Engineer: The target is MJ0544, an uncharacterized protein from Methanocaldococcus jannaschii. The site is a strand and its flanking helices, and the binder is a nanobody, numbered sequentially.

Target: MIAIIPAFNEEKNILKVLKDLEKLRVDAVVVDDGSKDNTSKIVEEFAKKAKINVYLIRNEKNEGKAKAIEKGTKFALSLNKYKYIIYIDGDYQHKPMDIPKLLKKLEDTNADAVFGIRKYKHIPLHRQISNFFASILTSLAVLIYSKRFYFFRDVQCGFRIIKAEFLKDMKFGDGYAVEHFIALQLAKKGAKIVEEYVSVEYHDEAVSYITTKKILEVAKQVIKFIFLE

Starting nanobody: QVQLVESGGGLVQAGGSLRLSCAASGFTFDNYPMAWFRRAPGKEREFVAYISWSGGITEYTDSVKGRFTISRDHAKNTVSLQMNSLRPEDTAVYYCAKFNTSSSNAEFYWGQGTRVTVSA

In silico complex, binder last:
């Protein structure tokens, strides 16, 4: 298994993510999306003594989460040795120690992908409302696009385990649309997708989440992808 | 225009050593991670070794750990693969590779390759 870890100015958090992945013997691709702090340096220092394989891709400037995930995913697939790809952010809001729980759900159900769903009480109320609305629209978009019914409870949660074979030739969209693009295309491919609860911890400065304007940008991209492809 | 030119392949006896070199041009060499891949007869290309943009991270496929060493020289724009304790199963065409980040479909770009044959 290998984790794809988009990171931007995560010098305080990236080591915690990597240390947890090391305990789990999960390899890592860190995509440093143009950080101006010590993010890449911390990753390099960790990798020198790590018991897991650690790869670093560095963008010259911030290109957004979708591009970071695309680059990390395509890099990991090109190594041609991982059955499962894990998506987890470098900000330690999700804990890598929840990976065994996701993997157990995936294995017990013989599924192709498991999507994390956030415990409702652990995110700000305005984000709970926006995530609920986005999930309803996503389930409708998935039905229109794939002609298959999938009910998604929290599609905005990017903490996922996906079989590498389902990620080939995938389009990742831009910015925060990446989670929706992955869900749409997995459904189109007929993947069995299951969901499992994961913890979430918001740090100080929780205002870094998706705004209403960014939600509308995601909706525009999803509509364009479904009908103009 | 990206160019990757591999050299240093040849025939070597089992237990011997060989050093591959890759001359890189057409891009800002210092900013990109580099890798070596190989293709054995009748097989798909497989990952061999990785080196980060700074040279601070190196990673290897399990079958070559402790025997192969990847390095880079920023002054010469070269990537090298020192191969020690060679085995017949290391027989392959070896490709220097750059991860291409300039397109919407990011992928490895590689050269023509250099043949390594390890005789028993």
């Amino acid at each position: 298994m290998i984790a794809i870890i988009p990171a931007f100015n995560e010098e305080k958090n990236i080591l915690k993510v990597l240390k947890d992945l090391e305990k789990l013997r999960v390899d890592a691709v860190v995509v440093d999306d143009g950080s101006k702090d010590n993010t890449s340096k911390i990753v390099e220092e960790f990798a020198k003594k790590a018991k897991i394989n650690v790869y670093l891709i560095r963008n010259e400037k911030n290109e957004g989460k979708a591009k970071a995930i695309e680059k990390g995913t395509k890099f990991a697939l090109s190594l041609n040795k991982y059955k499962y790809i894990i998506y987890i952010d470098g900000d330690y809001q999700h804990k890598p120690m929840d990976i065994p729980k996701l993997l157990k759900k995936l294995e017990d159900t013989n599924a192709d992908a498991v999507f994390g769903i956030r415990k409702y009480k652990h995110i700000p109320l305005h984000r709970q409302i926006s995530n609920f609305f986005a999930s309803i629209l996503t389930s409708l978009a998935v039905l229109i696009y794939s002609k298959r019914f999938y009910f998604f409870r929290d599609v905005q949660c990017g903490f996922r385990i996906i079989k590498a074979e389902f990620l080939k030739d995938m389009k990742f969209g831009d910015g925060y649309a990446v989670e929706h693009f992955i869900a749409l295309q997995l459904a189109k491919k007929g993947a069995k997708i299951v969901e499992e609860y994961v913890s979430v911890e918001y740090h100080d400065e929780a205002v870094s989440y998706i705004t209403t304007k960014k939600i509308l940008e995601v909706a525009k991209q999803v509509i364009k992808f479904i009908f103009l492809e | 225009q990206v160019q990757l030119v591999e050299s240093g392949g040849g025939l070597v006896q089992a237990g011997g050593s060989l050093r591959l070199s890759c001359a890189a041009s057409g891009f800002t060499f210092d900013n990109y991670p580099m890798a070596w891949f190989r293709r054995a007869p009748g097989k798909e290309r497989e990952f061999v070794a990785y080196i980060s943009w700074s040279g601070g991270i190196t990673e290897y496929t399990d079958s070559v750990k402790g025997r192969f060493t990847i390095s880079r020289d920023h002054a010469k724009n070269t990537v090298s693969l020192q191969m020690n304790s060679l085995r017949p199963e290391d027989t392959a065409v070896y490709y220097c590779a750059k991860f291409n980040t300039s397109s919407s479909n990011a992928e490895f770009y590689w050269g023509q390759g250099t043949r390594v044959t390890v005789s028993a």

Analyst: Every structure and binding effect here is inferred by computation rather than observed. Each step modifies the parent, the best design so far.

Engineer: Would a Tyr50→Trp/Gly56→Gln/Ile57→Met/Phe99→Met variant lose grip on the target?

Analyst: Yes, its predicted grip loosens drastically. In the parent, Tyr50 lies against target Tyr55 and Phe75 and hydrogen-bonds to the Leu56 backbone. Binder Ile57 meets target Glu44, Ala47 and Leu56, while Phe99 covers target Ile57, Lys74 and Phe75. The variant has no reliable pose, and no single substitution can be blamed.

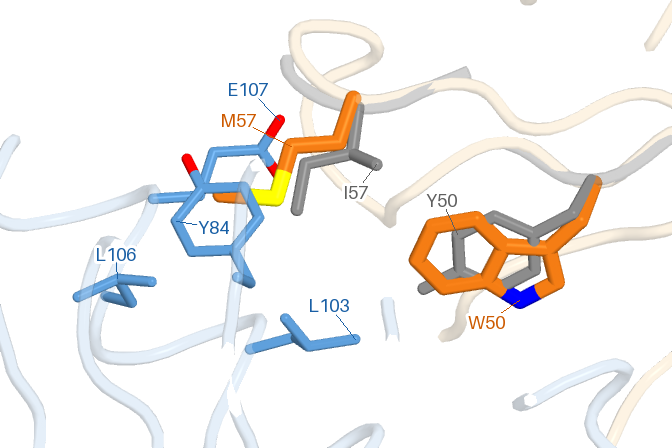
Ile57→Met/Tyr50→Trp, with the old binder overlaid on the new pose, old side chains gray, new ones orange, and target Tyr84, Leu103, Leu106 and Glu107 blue. Dashes in these pictures mark polar contacts in a single prediction; the discussion ignores those that don't recur across predictions.

Engineer: True or false: Ser54→Asn/Gly56→Tyr/Ala106→Asp changes the parent's binding very little.

Analyst: False; predicted binding deteriorates sharply. Ser54 in CDR2 hydrogen-bonds to target Glu44, Gly56 grazes target Glu44 and Lys48, and Ala106 in CDR3 rests on target Lys71 and Lys74. Larger replacements may crowd these spots, but the variant cannot be placed confidently.

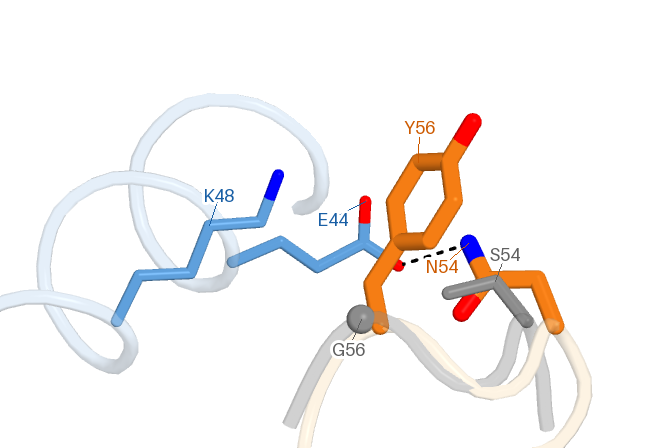
Gly56→Tyr/Ser54→Asn with target Glu44 and Lys48.

Engineer: Suppose Asn31→Ala/Tyr50→Ile/Ser54→Met/Ser104→Asp were introduced. What would happen?

Analyst: Binding would probably weaken greatly. The first three remove side chains that hydrogen-bond to target Glu60, Leu56 and Glu44, while Ser104 bonds through its backbone to target Lys74. Lost bonds are a plausible cause, though the new pose is uncertain.

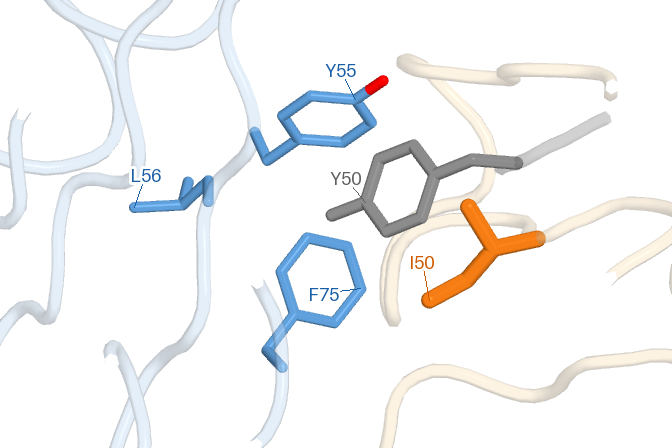
Tyr50→Ile with target Tyr55, Leu56 and Phe75.

Engineer: Would Tyr50→Leu/Ser54→Arg/Glu59→Asp be a step backward?

Analyst: Yes, modelled binding worsens severely, with no dependable pose. Binder Glu59 lies along target Asn53 and Tyr55 and bonds to the Val54 backbone. Aspartate may fall short, leucine lacks Tyr50's hydroxyl, and arginine may not fit where serine does.

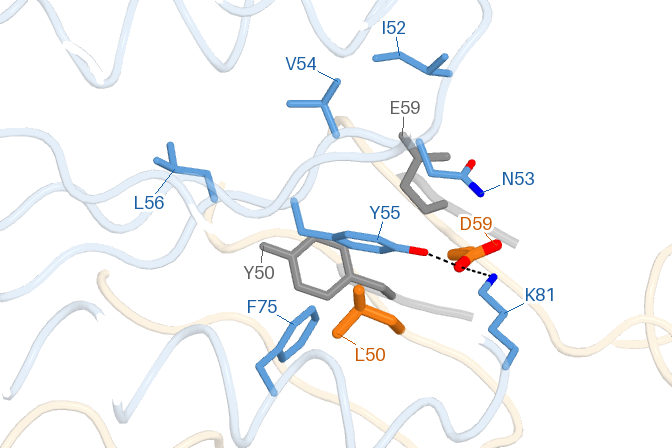
Glu59→Asp/Tyr50→Leu with target Asn53, Val54, Tyr55, Leu56 and Phe75.

Engineer: Would Thr101→Gln loosen the binder's grip?

Analyst: No, the predicted grip stays about the same. This CDR3 threonine only brushes target Lys71, whereas the longer glutamine packs against it, and binder Ser103 gains bonds to target Lys67 and Lys74. The added contacts bring no clear benefit, so the parent stays.

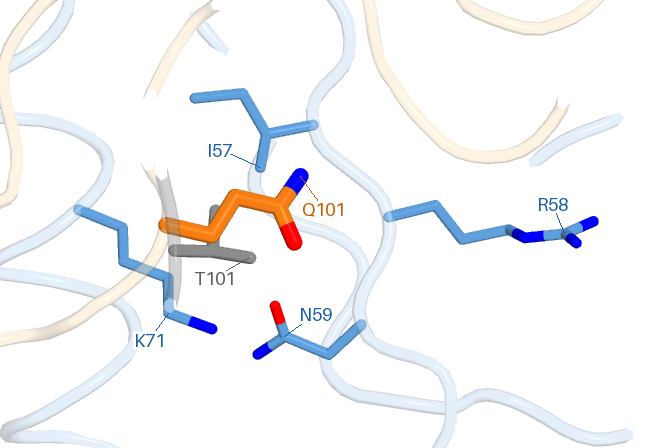
Thr101→Gln with target Ile57, Arg58, Asn59 and Lys71.

Engineer: True or false: Asn105→Ser makes little difference.

Analyst: False; computed binding deteriorates. Asn105 skims target Glu70 and Lys74, and serine skims target Lys67 instead. CDR3 gains contacts elsewhere, but Phe99 leaves target Lys74, so the cost may come from a shifted loop.

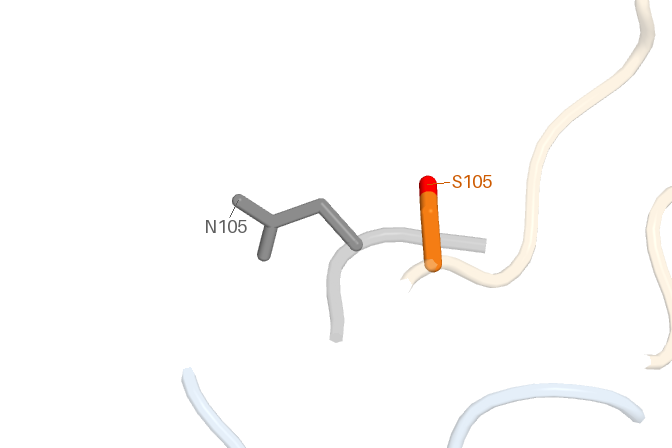
Asn105→Ser, with the old binder overlaid on the new pose.

Engineer: Suppose the substitution were Ser104→Tyr. How would binding respond?

Analyst: It would probably weaken. The backbone bond to target Lys74 disappears, and tyrosine finds no lasting partner. Binder Phe37 and Phe99 also lose their packing on target Ser78 and Lys74, respectively. The bulky ring may displace the loop.

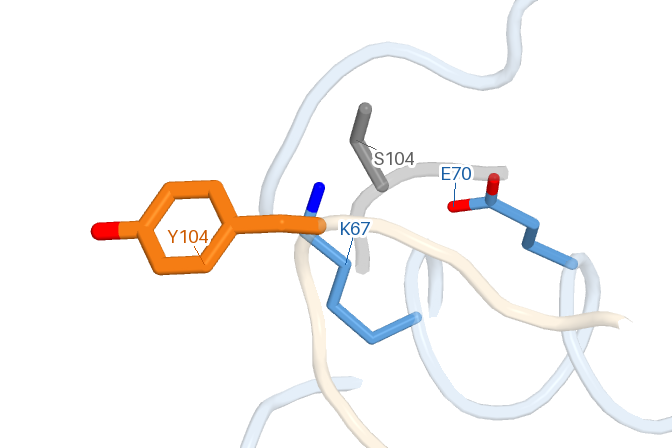
Ser104→Tyr with target Lys67 and Glu70.

Engineer: Would Trp53→Ser/Thr101→Ile/Asn105→Asp set the binder back?

Analyst: No, the prediction is more like standing still. Serine gives up most of tryptophan's contact with target Arg58, isoleucine settles against target Lys71, and Asp105 holds nothing steadily. Gains and losses may cancel.

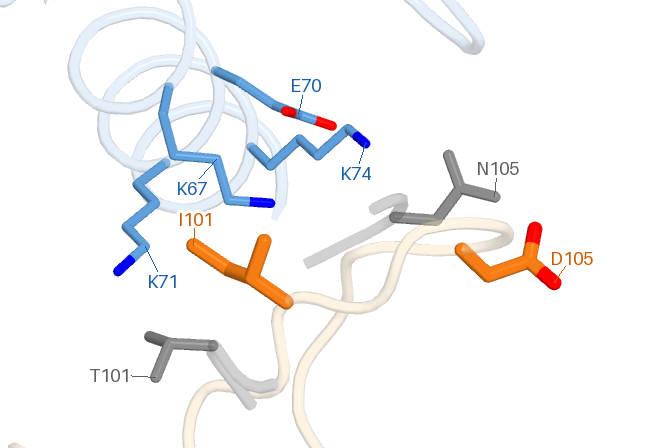
Thr101→Ile/Asn105→Asp with target Lys67, Glu70, Lys71 and Lys74.

Engineer: With Asn105→Asp alone, would it lose grip?

Analyst: No, the expected grip is much the same. The faint contacts with target Glu70 and Lys74 vanish, and no salt bridge forms despite the new negative charge. The starting design remains the parent.

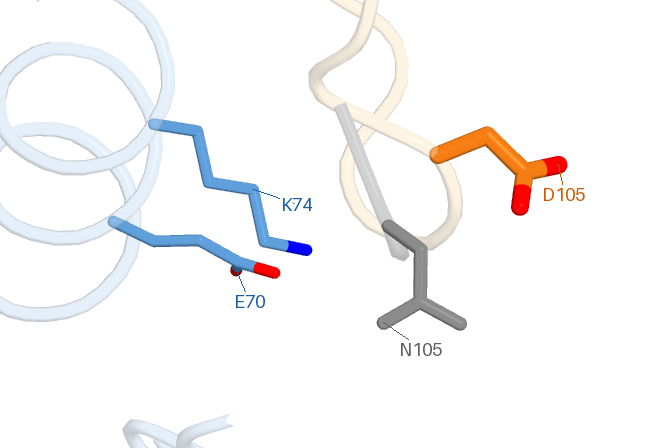
Asn105→Asp with target Glu70 and Lys74.

Engineer: True or false: Phe99→Tyr/Asn105→Asp/Ala106→Pro leaves binding nearly unchanged.

Analyst: False; predicted binding improves, and this becomes the parent. Tyr99 keeps the ring against target Ile57 and Phe75 and adds hydrogen bonds to the backbone of target Lys71 and Phe75. Pro106 rests on target Glu70 and Lys71. Asp105 now forms a salt bridge with target Lys74, although the target's like-charged Glu70 is close. Proline may stiffen the loop and position the aspartate, but the credit belongs to the set.

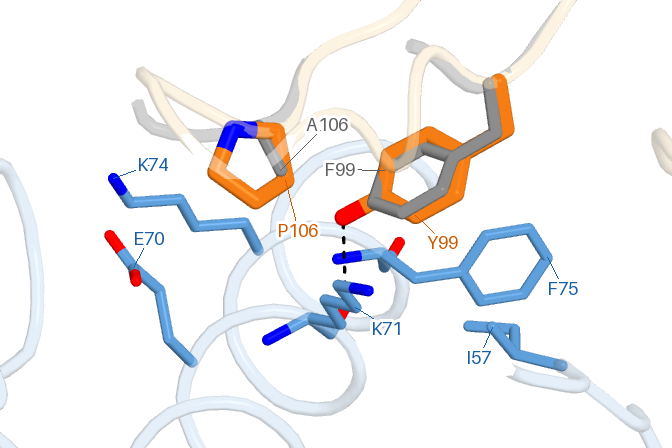
Phe99→Tyr/Ala106→Pro with target Ile57, Glu70, Lys71, Lys74 and Phe75.

Engineer: Suppose Asn100→Asp/Thr101→Leu/Pro106→Ala went into that parent. What then?

Analyst: Binding would probably weaken dramatically, and no trustworthy pose emerges. In the parent, Asn100 has no stable contact, while Thr101 touches target Ile57 and bonds through its backbone to target Lys71. Losing proline's rigidity beside target Glu70 and Lys71 could matter, but this step does not isolate it.

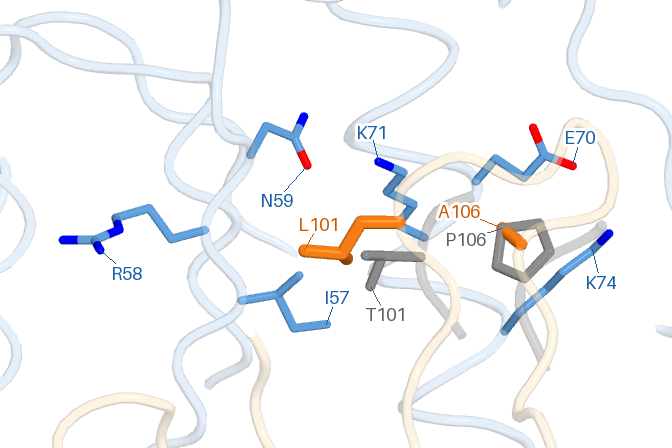
Thr101→Leu/Pro106→Ala with target Ile57, Glu70, Lys71 and Lys74.

Engineer: Would Phe29→Ser be a step backward?

Analyst: No, a predicted step forward, and it is carried on. Phe29 in CDR1 has no persistent target contact, whereas serine hydrogen-bonds to target Glu60, and binder Asn31 packs there too. A small hydroxyl side chain seems to suit this acidic neighbour.

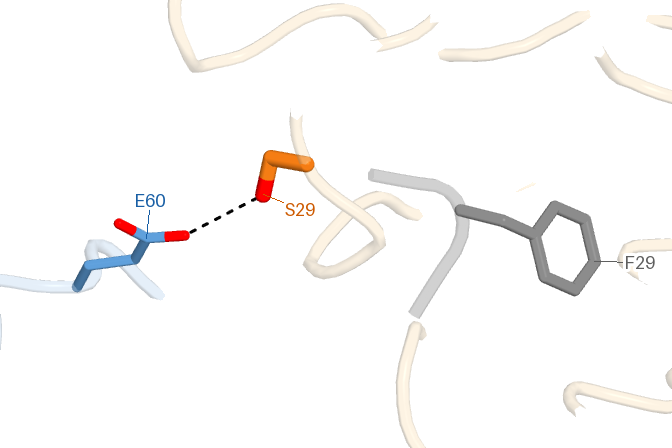
Phe29→Ser with target Glu60, the old binder overlaid on the new pose.

Engineer: Would a Thr101→Ile variant lose grip?

Analyst: No, its modelled grip holds level, and the parent stays. Both residues pack against target Ile57 and Lys71 and make the same backbone bond to that lysine. Ser29's bond to target Glu60 disappears without evident cost, so that bond may not explain the previous gain.

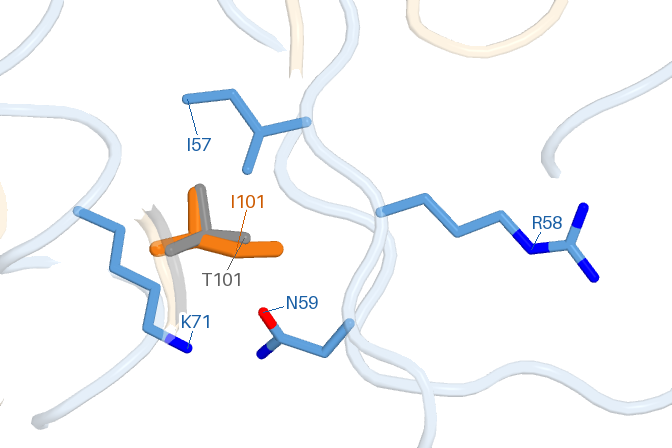
Thr101→Ile with target Ile57, Arg58, Asn59 and Lys71.

Engineer: True or false: Asp30→Ser/Asn100→Asp/Ser102→Asp/Ser104→Pro hardly affects binding.

Analyst: False; it is predicted to deteriorate. The first three positions have no firm target contact before or after. Pro104 gains a backbone bond to target Lys67, while CDR1 loses contacts with target Glu60. That loss is tolerated in the previous step, so the contacts leave this unexplained.

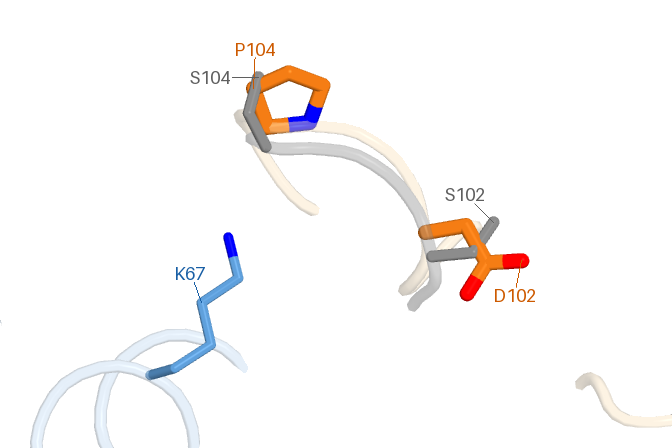
Ser104→Pro/Ser102→Asp with target Lys67.

Engineer: Suppose the parent received Thr101→Ile/Ser102→Asp/Ser104→Pro. What would binding do?

Analyst: Probably change very little, so these are not kept. Ile101 preserves threonine's contacts, Asp102 comes near the like charge of target Glu63, and Pro104 only grazes target Glu70. None adds a substantial attraction.

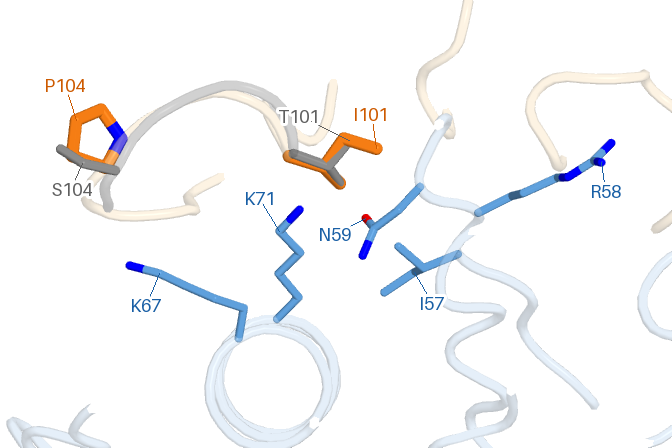
Thr101→Ile/Ser104→Pro with target Ile57, Lys67 and Lys71.

Engineer: Would Trp53→Ser/Asn100→Asp/Thr101→Ile/Ser102→Asp be a setback?

Analyst: No, a slight predicted advance, making it the parent. Ser53 retains little contact with target Arg58, Ile101 keeps hold of target Lys71, and binder Lys65 gains a bond to target Asn53. Neither aspartate touches the target consistently. Their charge might suit the lysine-rich helix from a distance, but the cause is unclear.

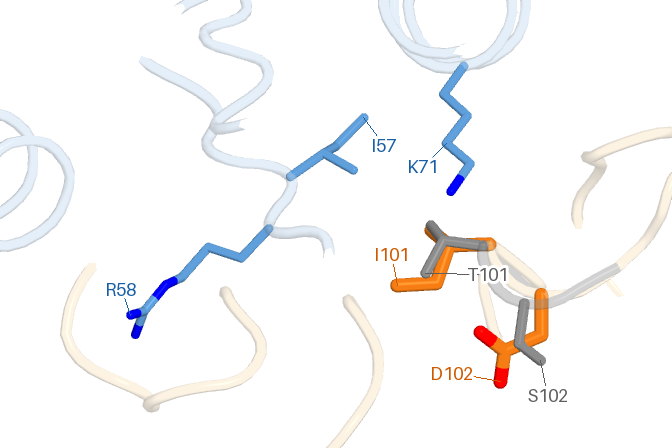
Thr101→Ile/Ser102→Asp with target Ile57, Arg58 and Lys71.

Engineer: If Pro106→Gln were made, would the binder lose grip?

Analyst: Yes, its computed grip loosens greatly. Proline sits against target Glu70 and Lys71, whereas glutamine finds no steady partner, and Tyr99 loses its bond to target Phe75. This lone substitution suggests that proline's compact, rigid ring both packs and organizes CDR3.

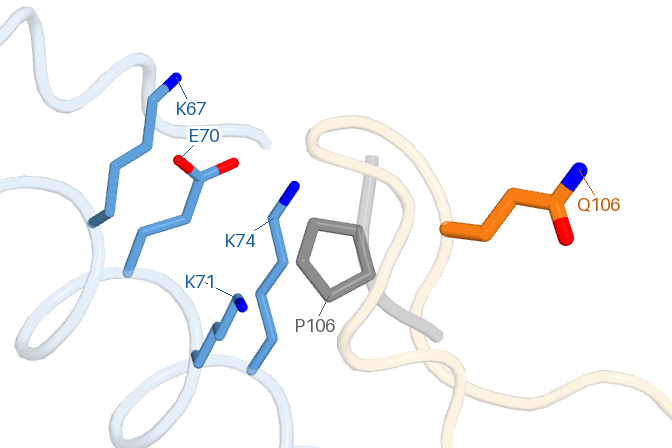
Pro106→Gln with target Lys67, Glu70, Lys71 and Lys74.

Engineer: Which design is best overall?

Analyst: The one carrying Phe29→Ser/Trp53→Ser/Phe99→Tyr/Asn100→Asp/Thr101→Ile/Ser102→Asp/Asn105→Asp/Ala106→Pro. It is predicted to bind far better than the start, with a confidently modelled interface.

Final sequence: QVQLVESGGGLVQAGGSLRLSCAASGFTSDNYPMAWFRRAPGKEREFVAYISSSGGITEYTDSVKGRFTISRDHAKNTVSLQMNSLRPEDTAVYYCAKYDIDSSDPEFYWGQGTRVTVSA

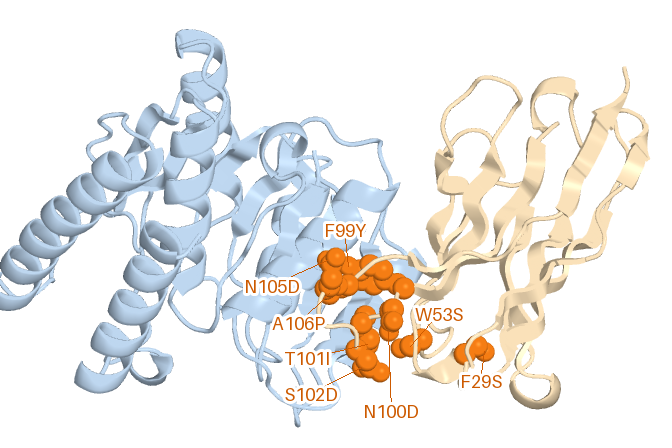
The final complex, target pale blue and binder pale orange, with side chains that differ from the start as orange spheres.

Engineer: What does this target want from a binder?

Analyst: Along the target strand, the predictions favor side chains that both pack and hydrogen-bond to its backbone, namely binder Tyr50 and Glu59. Beside them, the binder's small, polar Ser54 and hydrophobic Ile57 meet target Glu44. Binder Phe47 and Phe108 supply aromatic cover for target Phe75, Ser78 and Leu79.

Against the lysine-rich helix, they favor the combination of a hydroxyl-bearing ring at binder position 99, an acid at 105 facing target Lys74, and proline at 106. Binder position 101 bonds through its backbone and accepts threonine or isoleucine, and serine is preferred to phenylalanine at 29.

They disfavor replacing the binder's Pro106, or putting tyrosine at 104 or serine at 105. Every step that alters binder Tyr50 or Ser54 also fares far worse, though neither is changed alone.